# Side-chain changes in a minibinder for an XRE family regulator

The target was an XRE family transcriptional regulator from Burkholderiales.

Target sequence: MNNLPLLGGAVNGPSFLPVDEVAKCLTYREIVRLSWAHRRVKGMTQRTLAELIGCYPSHVSDYLQSDDKPARRDLPAQRLGEWASAVGNWGVQQWLNRQANLTIMEEVIAQRAA

Starting minibinder sequence: SDERFDRYLELAREMMNGMTPSMKKQFFGMMFGSVEQLAEYGVDPAIVQARKDKAQALKDEMMAQ

Predicted complex (target, then binder):
């Protein structure tokens, strides 16, 4: 209901989500929804979020839909910085780093097997 | 491979759009802190050093903006 746009300049910067919650997300869309669920300002609307990250409200709605239809737009990398600032957490970035680290570990295991 | 790490670097560059300098500093620690751990897992030291150098170069570039 009440949106607090002054929080866009976040005094403390984004927080980190609990590692175990991030790890439970199997897909990019799941972590985007989790990041939204953990938004610092609980009264923030999707319209306000869209304004903060520079997109249409319908794009934010698409990012968050749980049906994951192929036609749904995904949150693009170019908006991830503004997303983190707006919602107040690093959840999406944490998840992406986790995926990258898991891929690196798979490569290490393969090299040792040789 | 270096190609996979290069794509990770480009993703990181895109993610810094709209970040303040304070956010960028925190972001670099989060996204690249694990590169030092690669040596502990037996990755070739030359590969580890090359990845560290590339991450530092990106950090220097983005922090200079």
């Amino acid at each position: 209901m009440n949106n607090l746009p002054l929080l866009g300049g976040a005094v403390n910067g984004p927080s980190f989500l609990p590692v175990d919650e991030v790890a439970k997300c199997l897909t990019y869309r799941e972590i985007v929804r989790l990041s939204w669920a953990h938004r610092r300002v609980k009264g923030m609307t999707q319209r306000t979020l869209a304004e903060l990250i520079g997109c249409y409200p319908s794009h934010v709605s698409d990012y968050l839909q749980s049906d994951d239809k192929p036609a749904r737009r995904d949150l693009p990398a170019q908006r991830l910085g503004e997303w983190a600032s707006a919602v107040g957490n690093w959840g999406v970035q944490q998840w992406l780093n986790r995926q990258a680290n898991l891929t690196i570990m798979e490569e290490v295991i393969a090299q040792r097997a040789a | 491979s270096d190609e996979r790490f290069d794509r990770y670097l480009e993703l990181a560059r895109e993610m810094m759009n709209g970040m303040t300098p304070s956010m960028k500093k925190q972001f670099f620690g989060m996204m690249f802190g694990s590169v030092e751990q690669l040596a502990e897992y037996g990755v070739d030291p030359a590969i580890v050093q090359a990845r560290k150098d590339k991450a530092q170069a990106l950090k220097d570039e983005m922090m200079a903006q």

All structures and effects on binding described here were computed predictions, not measurements.

## Helix 1, the adjoining loop and outlying positions

The first candidate, L11F, was predicted to weaken binding relative to the starting design, which served as the reference (the best design so far). In binder helix 1, L11 had only grazed target A77 and L96. With phenylalanine there, the binder could no longer be placed reliably on the target. A light contact need not mean spare room, and the rigid ring may have been too bulky, but without a dependable structure that remained an inference.

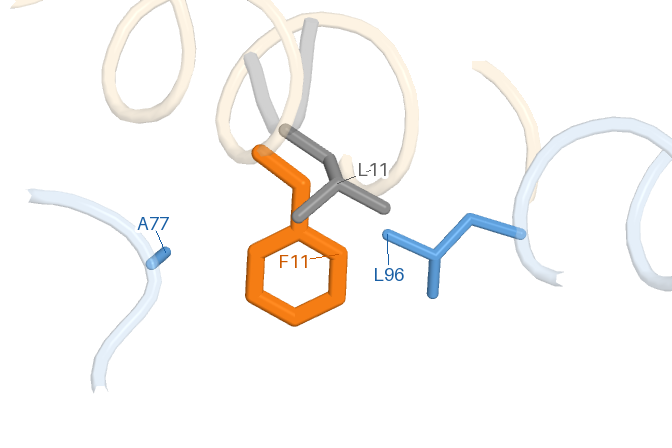
L11F beside target A77 and L96, with the old side chain in gray, the new one in orange and target residues in blue. The close-ups each come from a single predicted structure, whose polar contacts are dashed; only those that persist from model to model count as bonds in the text.

With K25L+K59M, predicted affinity decreased. Neither K25 in binder helix 2 nor K59 in helix 3 had made a lasting contact with the target, yet the candidate's binding mode was uncertain. The contacts did not explain this result, and the effects of the two changes, each trading a positive charge for a hydrophobic side chain, could not be separated.

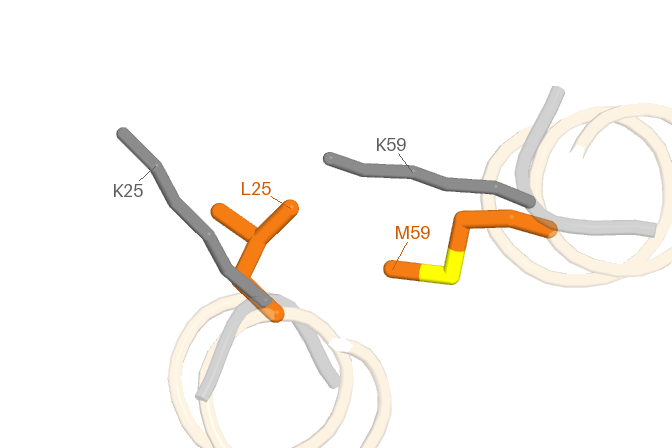
K25L+K59M on the binder, with no target residue near enough to be drawn.

N17V was predicted to be harmful. N17, in the loop after binder helix 1, had formed a hydrogen bond to the backbone of target Q78. Valine's side chain cannot form hydrogen bonds, which may be why this candidate found no well-defined position on the target.

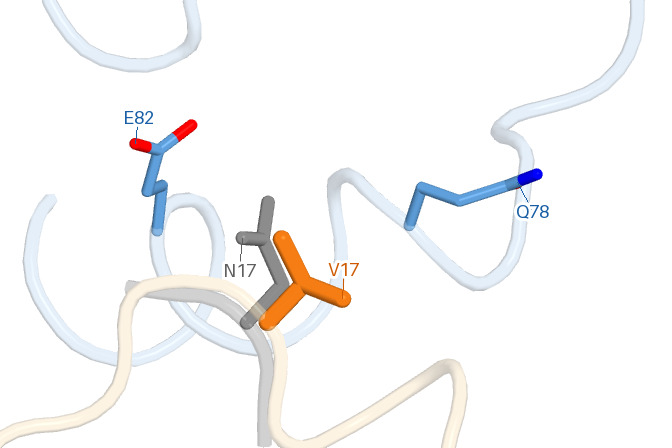
N17V with target Q78 and E82.

N17T, at the same loop position, lowered predicted affinity. The bond to the target Q78 backbone gave way to a complex too uncertain to interpret. Threonine has a hydroxyl group, but it is shorter than asparagine and branches close to the main chain. Polarity alone apparently was not enough, and reach or loop shape may also have mattered.

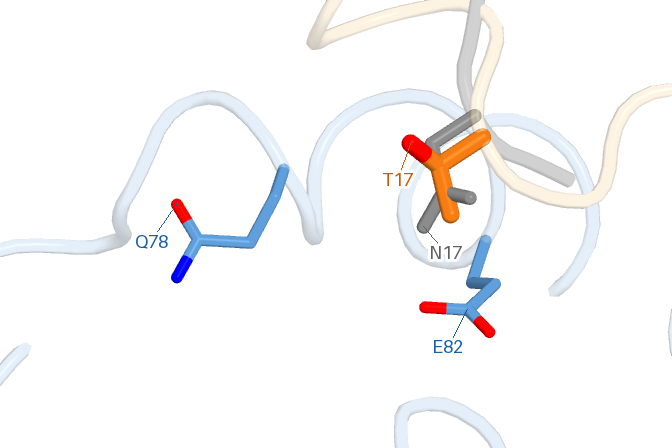
N17T alongside target Q78 and E82.

## The surface from target A77 to W90 and its neighbors

M30V was predicted to weaken binding. From binder helix 2, M30 had rested against target F16, W90, Q93 and Q94, whereas the valine candidate had no trustworthy placement. Methionine is long and flexible enough to follow a surface made of aromatic rings and glutamine side chains. Valine, though also hydrophobic, probably could not span it.

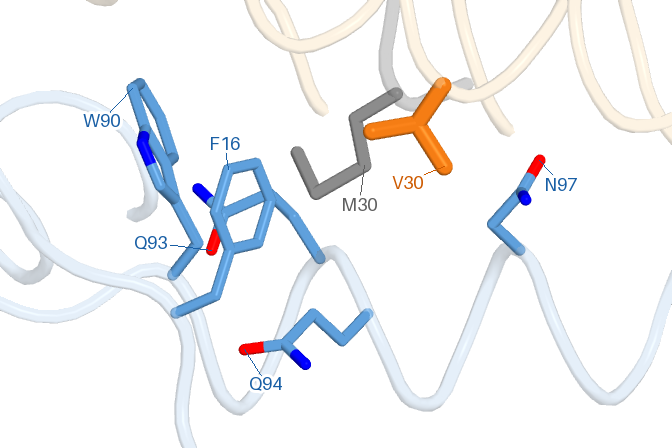
M30V among target F16, W90, Q93, Q94 and N97.

For M23W, the prediction was a decrease in affinity. M23, also in binder helix 2, had nestled against target P14, S85 and W90. No clear bound arrangement emerged with tryptophan, suggesting that its broad, rigid ring could not adapt to the space that methionine occupied.

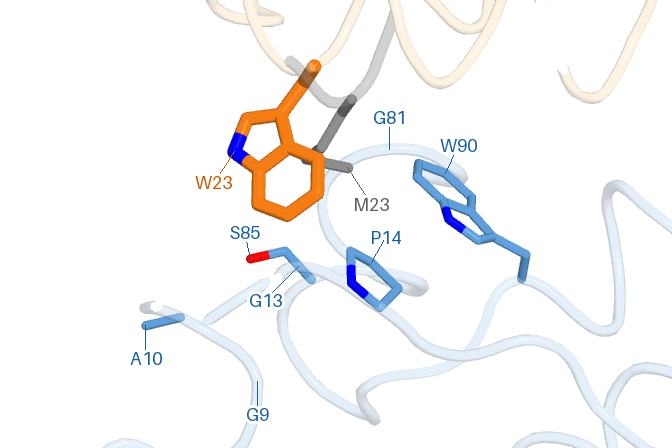
M23W with target G9, A10, G13, P14, G81, S85 and W90.

E14R came out as harmful in the prediction. E14 of binder helix 1 had lain against target A77, a packing contact rather than a salt bridge. Arginine reversed the charge and lengthened the side chain, and the binder's position became uncertain. The old contact did not reveal which property was responsible.

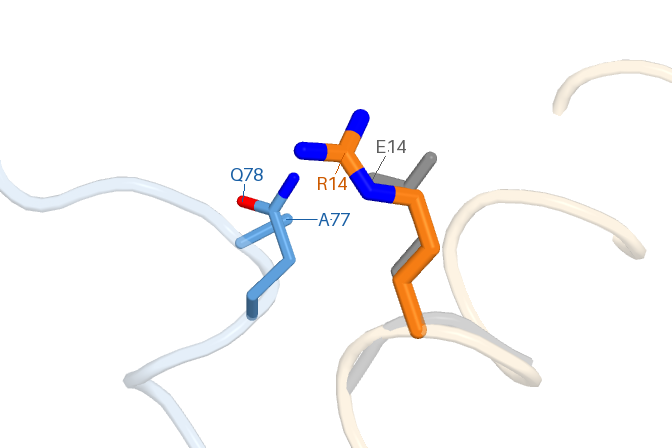
E14R, overlaid on the reference's pose, beside target A77 and Q78.

The pair G18I+M23G reduced predicted affinity. G18 in the binder loop had just brushed target E82, while binder M23 had packed against target P14, S85 and W90. The candidate gave no dependable complex. Isoleucine may have restricted a loop that relied on glycine's flexibility, and glycine at position 23 removed a packing side chain and may have loosened the helix. Either change, or both, could have been responsible.

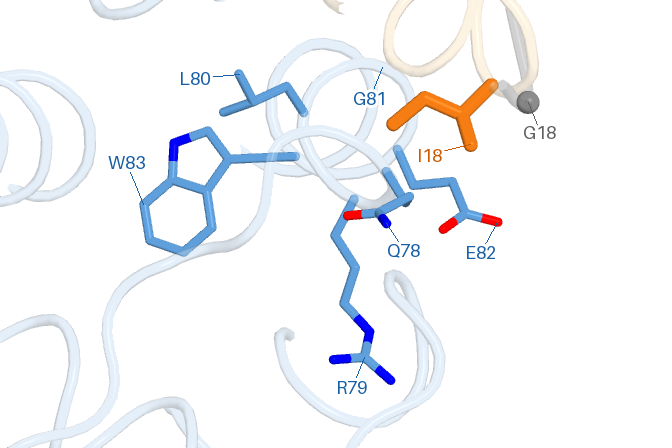
G18I, overlaid on the reference's pose, with target Q78, R79, L80, G81, E82 and W83.

Q26M was predicted to be harmless, leaving affinity about the same. Q26 in binder helix 2 had packed against target F16 and W90 and hydrogen-bonded to W90. Methionine kept the packing without the bond, so that bond seemed dispensable, or was offset by a more hydrophobic contact. The change was not kept.

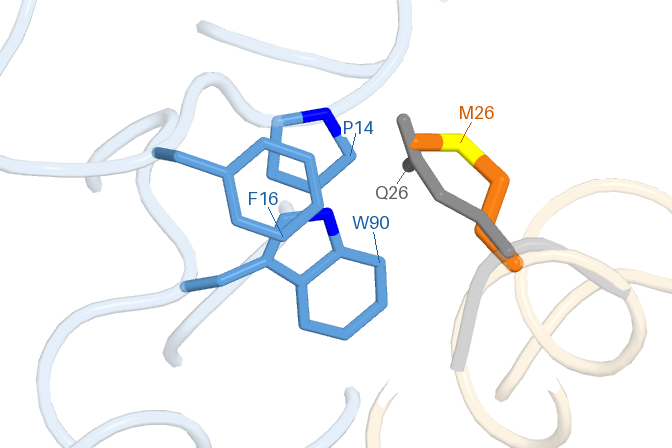
Q26M next to target P14, F16 and W90.

N17K was expected to weaken binding. Where asparagine had bonded to the target Q78 backbone, lysine left the binding mode unresolved. Lysine can donate hydrogen bonds, but from the charged tip of a much longer chain. Together with valine and threonine, it suggested that this loop position depended on asparagine's particular geometry. The starting design remained the reference.

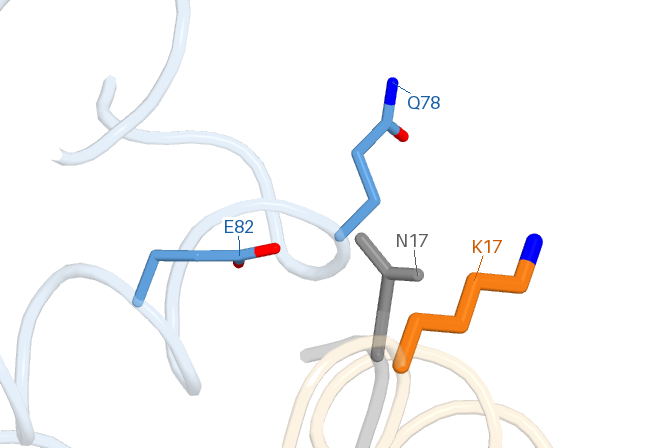
N17K near target Q78 and E82.

With E14F, predicted affinity increased greatly. Phenylalanine retained the contact with target A77 and extended it to Q78, plausibly by covering the alanine methyl group and the nonpolar part of the glutamine.

The interface also shifted elsewhere. Binder Y8 and M30 gained packing against target N97, and binder S34 gained a hydrogen bond to it. Meanwhile, binder Q26 lost its contact with target F16 and its bond to W90, and binder M30 no longer lay against target W90. The benefit may therefore have come from a broader resettling as well as from the ring itself. This candidate became the reference.

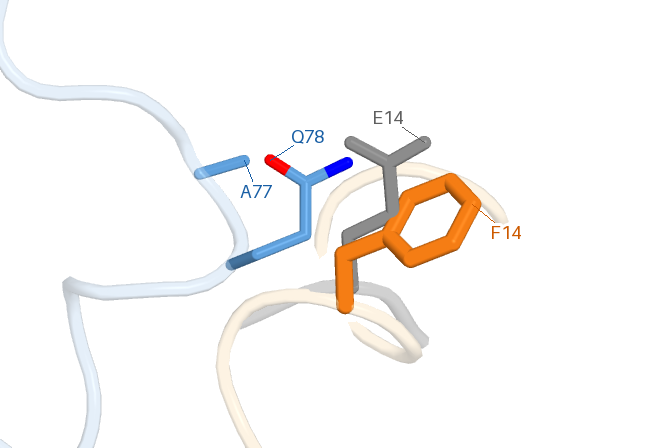
E14F beside target A77 and Q78.

## Binder helices 1 and 2 along the target helices

M31I, added to the E14F design, was predicted to be helpful. In that reference, M31 of binder helix 2 made only glancing contact with target N97, and isoleucine did the same, so the contacts offered no explanation. A less flexible side chain might have altered the binder's own packing. The new reference carried E14F+M31I.

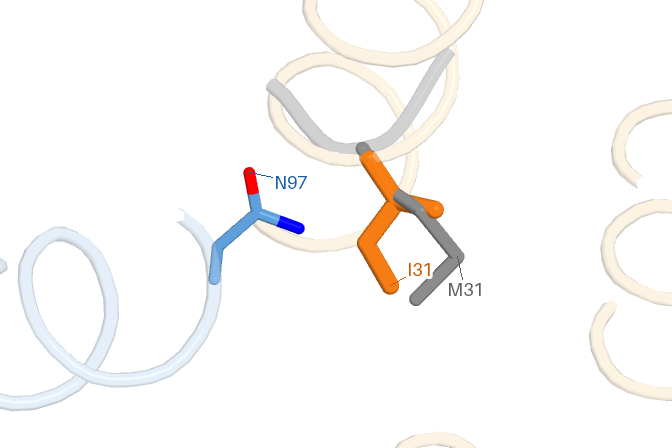
M31I next to target N97.

F27A caused a large drop in predicted affinity. F27, in binder helix 2, had pressed against target W90 and Q93, and with alanine the binder had no reliable placement. An aromatic ring is a good partner for tryptophan's broad surface, and cutting it back to a methyl group probably left a gap in the interface. The reference kept F27.

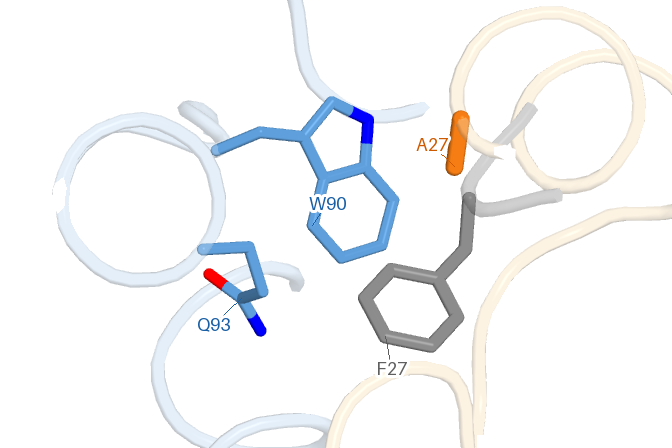
F27A with target W90 and Q93.

F14E+Q37E was predicted to strengthen binding. Restoring glutamate at binder position 14 kept the contact with target A77 and gave up the one with Q78. At position 37 in binder helix 2, neither glutamine nor glutamate touched the target consistently.

These contacts did not account for the gain. Both changes added negative charge, so a longer-range electrostatic effect was possible, but neither was tested alone on this reference and neither could take the credit. The result did show that F14, despite its large predicted benefit earlier, was not required alongside I31 and E37. This candidate became the reference, now differing from the start by M31I+Q37E.

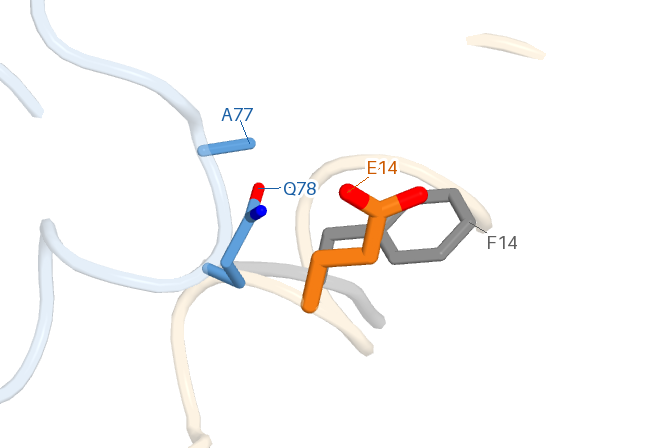
F14E beside target A77 and Q78.

F27I+M30R was predicted to be very harmful. Binder F27 had lain against target W90 and Q93, and binder M30 against target F16, Q93, Q94 and N97. With both replaced, no credible complex was obtained. Isoleucine lacks a flat aromatic face, and arginine may have brought a charge into a closely packed patch, although their separate effects were unknown. Neither change was carried forward.

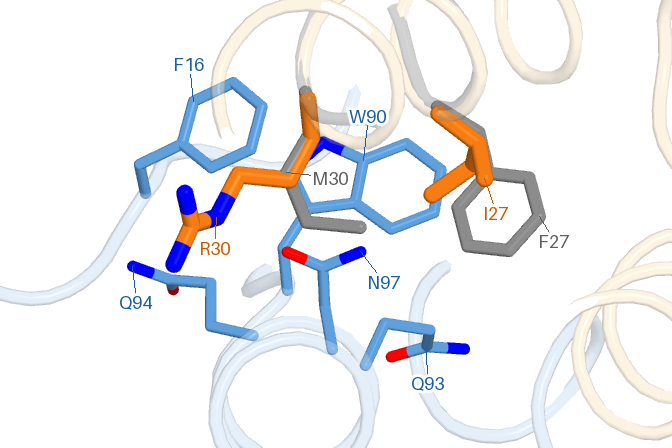
F27I+M30R, overlaid on the reference's pose, with target F16, W90, Q93, Q94 and N97.

Y8D sharply decreased predicted affinity. Y8 in binder helix 1 had packed against target L96, N97 and A100 and hydrogen-bonded to N97, whereas aspartate merely skimmed A100. Binder L11 also lost its packing with target L96, binder M15 its packing with target Q93, and binder Q26 its bond to the target P14 backbone.

Some contacts appeared in exchange: binder Q26 bonded to target W90, binder M30 packed against that same residue, and binder E37 bonded to target N101. They evidently did not compensate. The short, charged aspartate probably could replace neither tyrosine's ring surface nor its reach, and the reference stayed as it was.

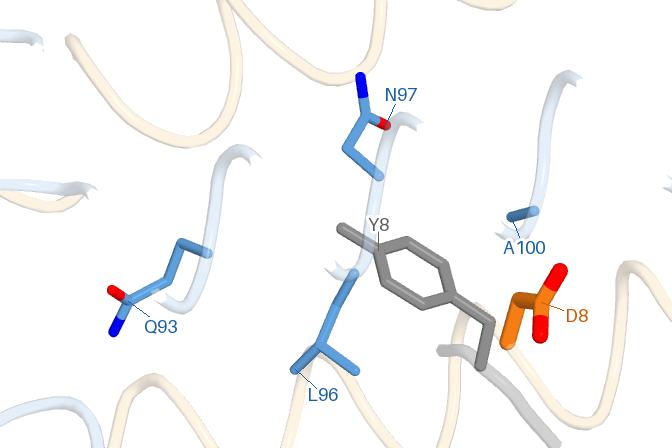
Y8D among target Q93, L96, N97 and A100.

## The whole interface

The best design overall carried M31I+Q37E, with position 14 back at its original glutamate. Its predicted affinity was far higher than that of the start, and its interface was modelled with confidence.

Final sequence: SDERFDRYLELAREMMNGMTPSMKKQFFGMIFGSVEELAEYGVDPAIVQARKDKAQALKDEMMAQ

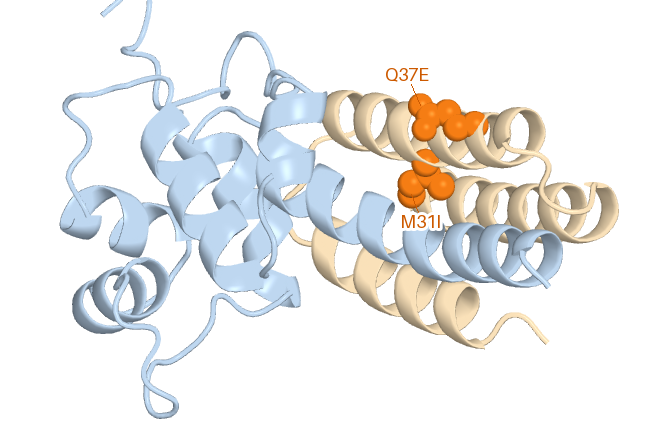
The final complex, with the target in pale blue, the binder in pale orange and the side chains changed by M31I+Q37E as orange spheres.

The predictions favored aromatic side chains at two binder positions in particular: tyrosine at 8, against target L96, N97 and A100, and phenylalanine at 27, against target W90 and Q93. Nearby they favored flexible methionines, with binder M23 against target P14, S85 and W90, and binder M30 against target F16, Q93, Q94 and N97. In the binder loop, they preferred asparagine at 17, bonded to the target Q78 backbone. Binder M15 and M19 added packing around target L80, G81 and W90, while binder L38, Y41 and V43 covered the region of target I104 and M105, but these positions were never varied.

There was more latitude at binder position 26, which accepted glutamine or methionine, and at 14, where phenylalanine or glutamate served depending on the rest of the sequence. I31 and E37 belonged to the favored combination despite having little direct contact with the target.

The predictions argued against shrinking binder Y8, F27 or M30, placing large rings at 11 or 23, putting arginine at 14, or exchanging N17 for valine, threonine or lysine. They also disfavored making K25 and K59 hydrophobic together, so even residues without steady target contacts could not be assumed free to change.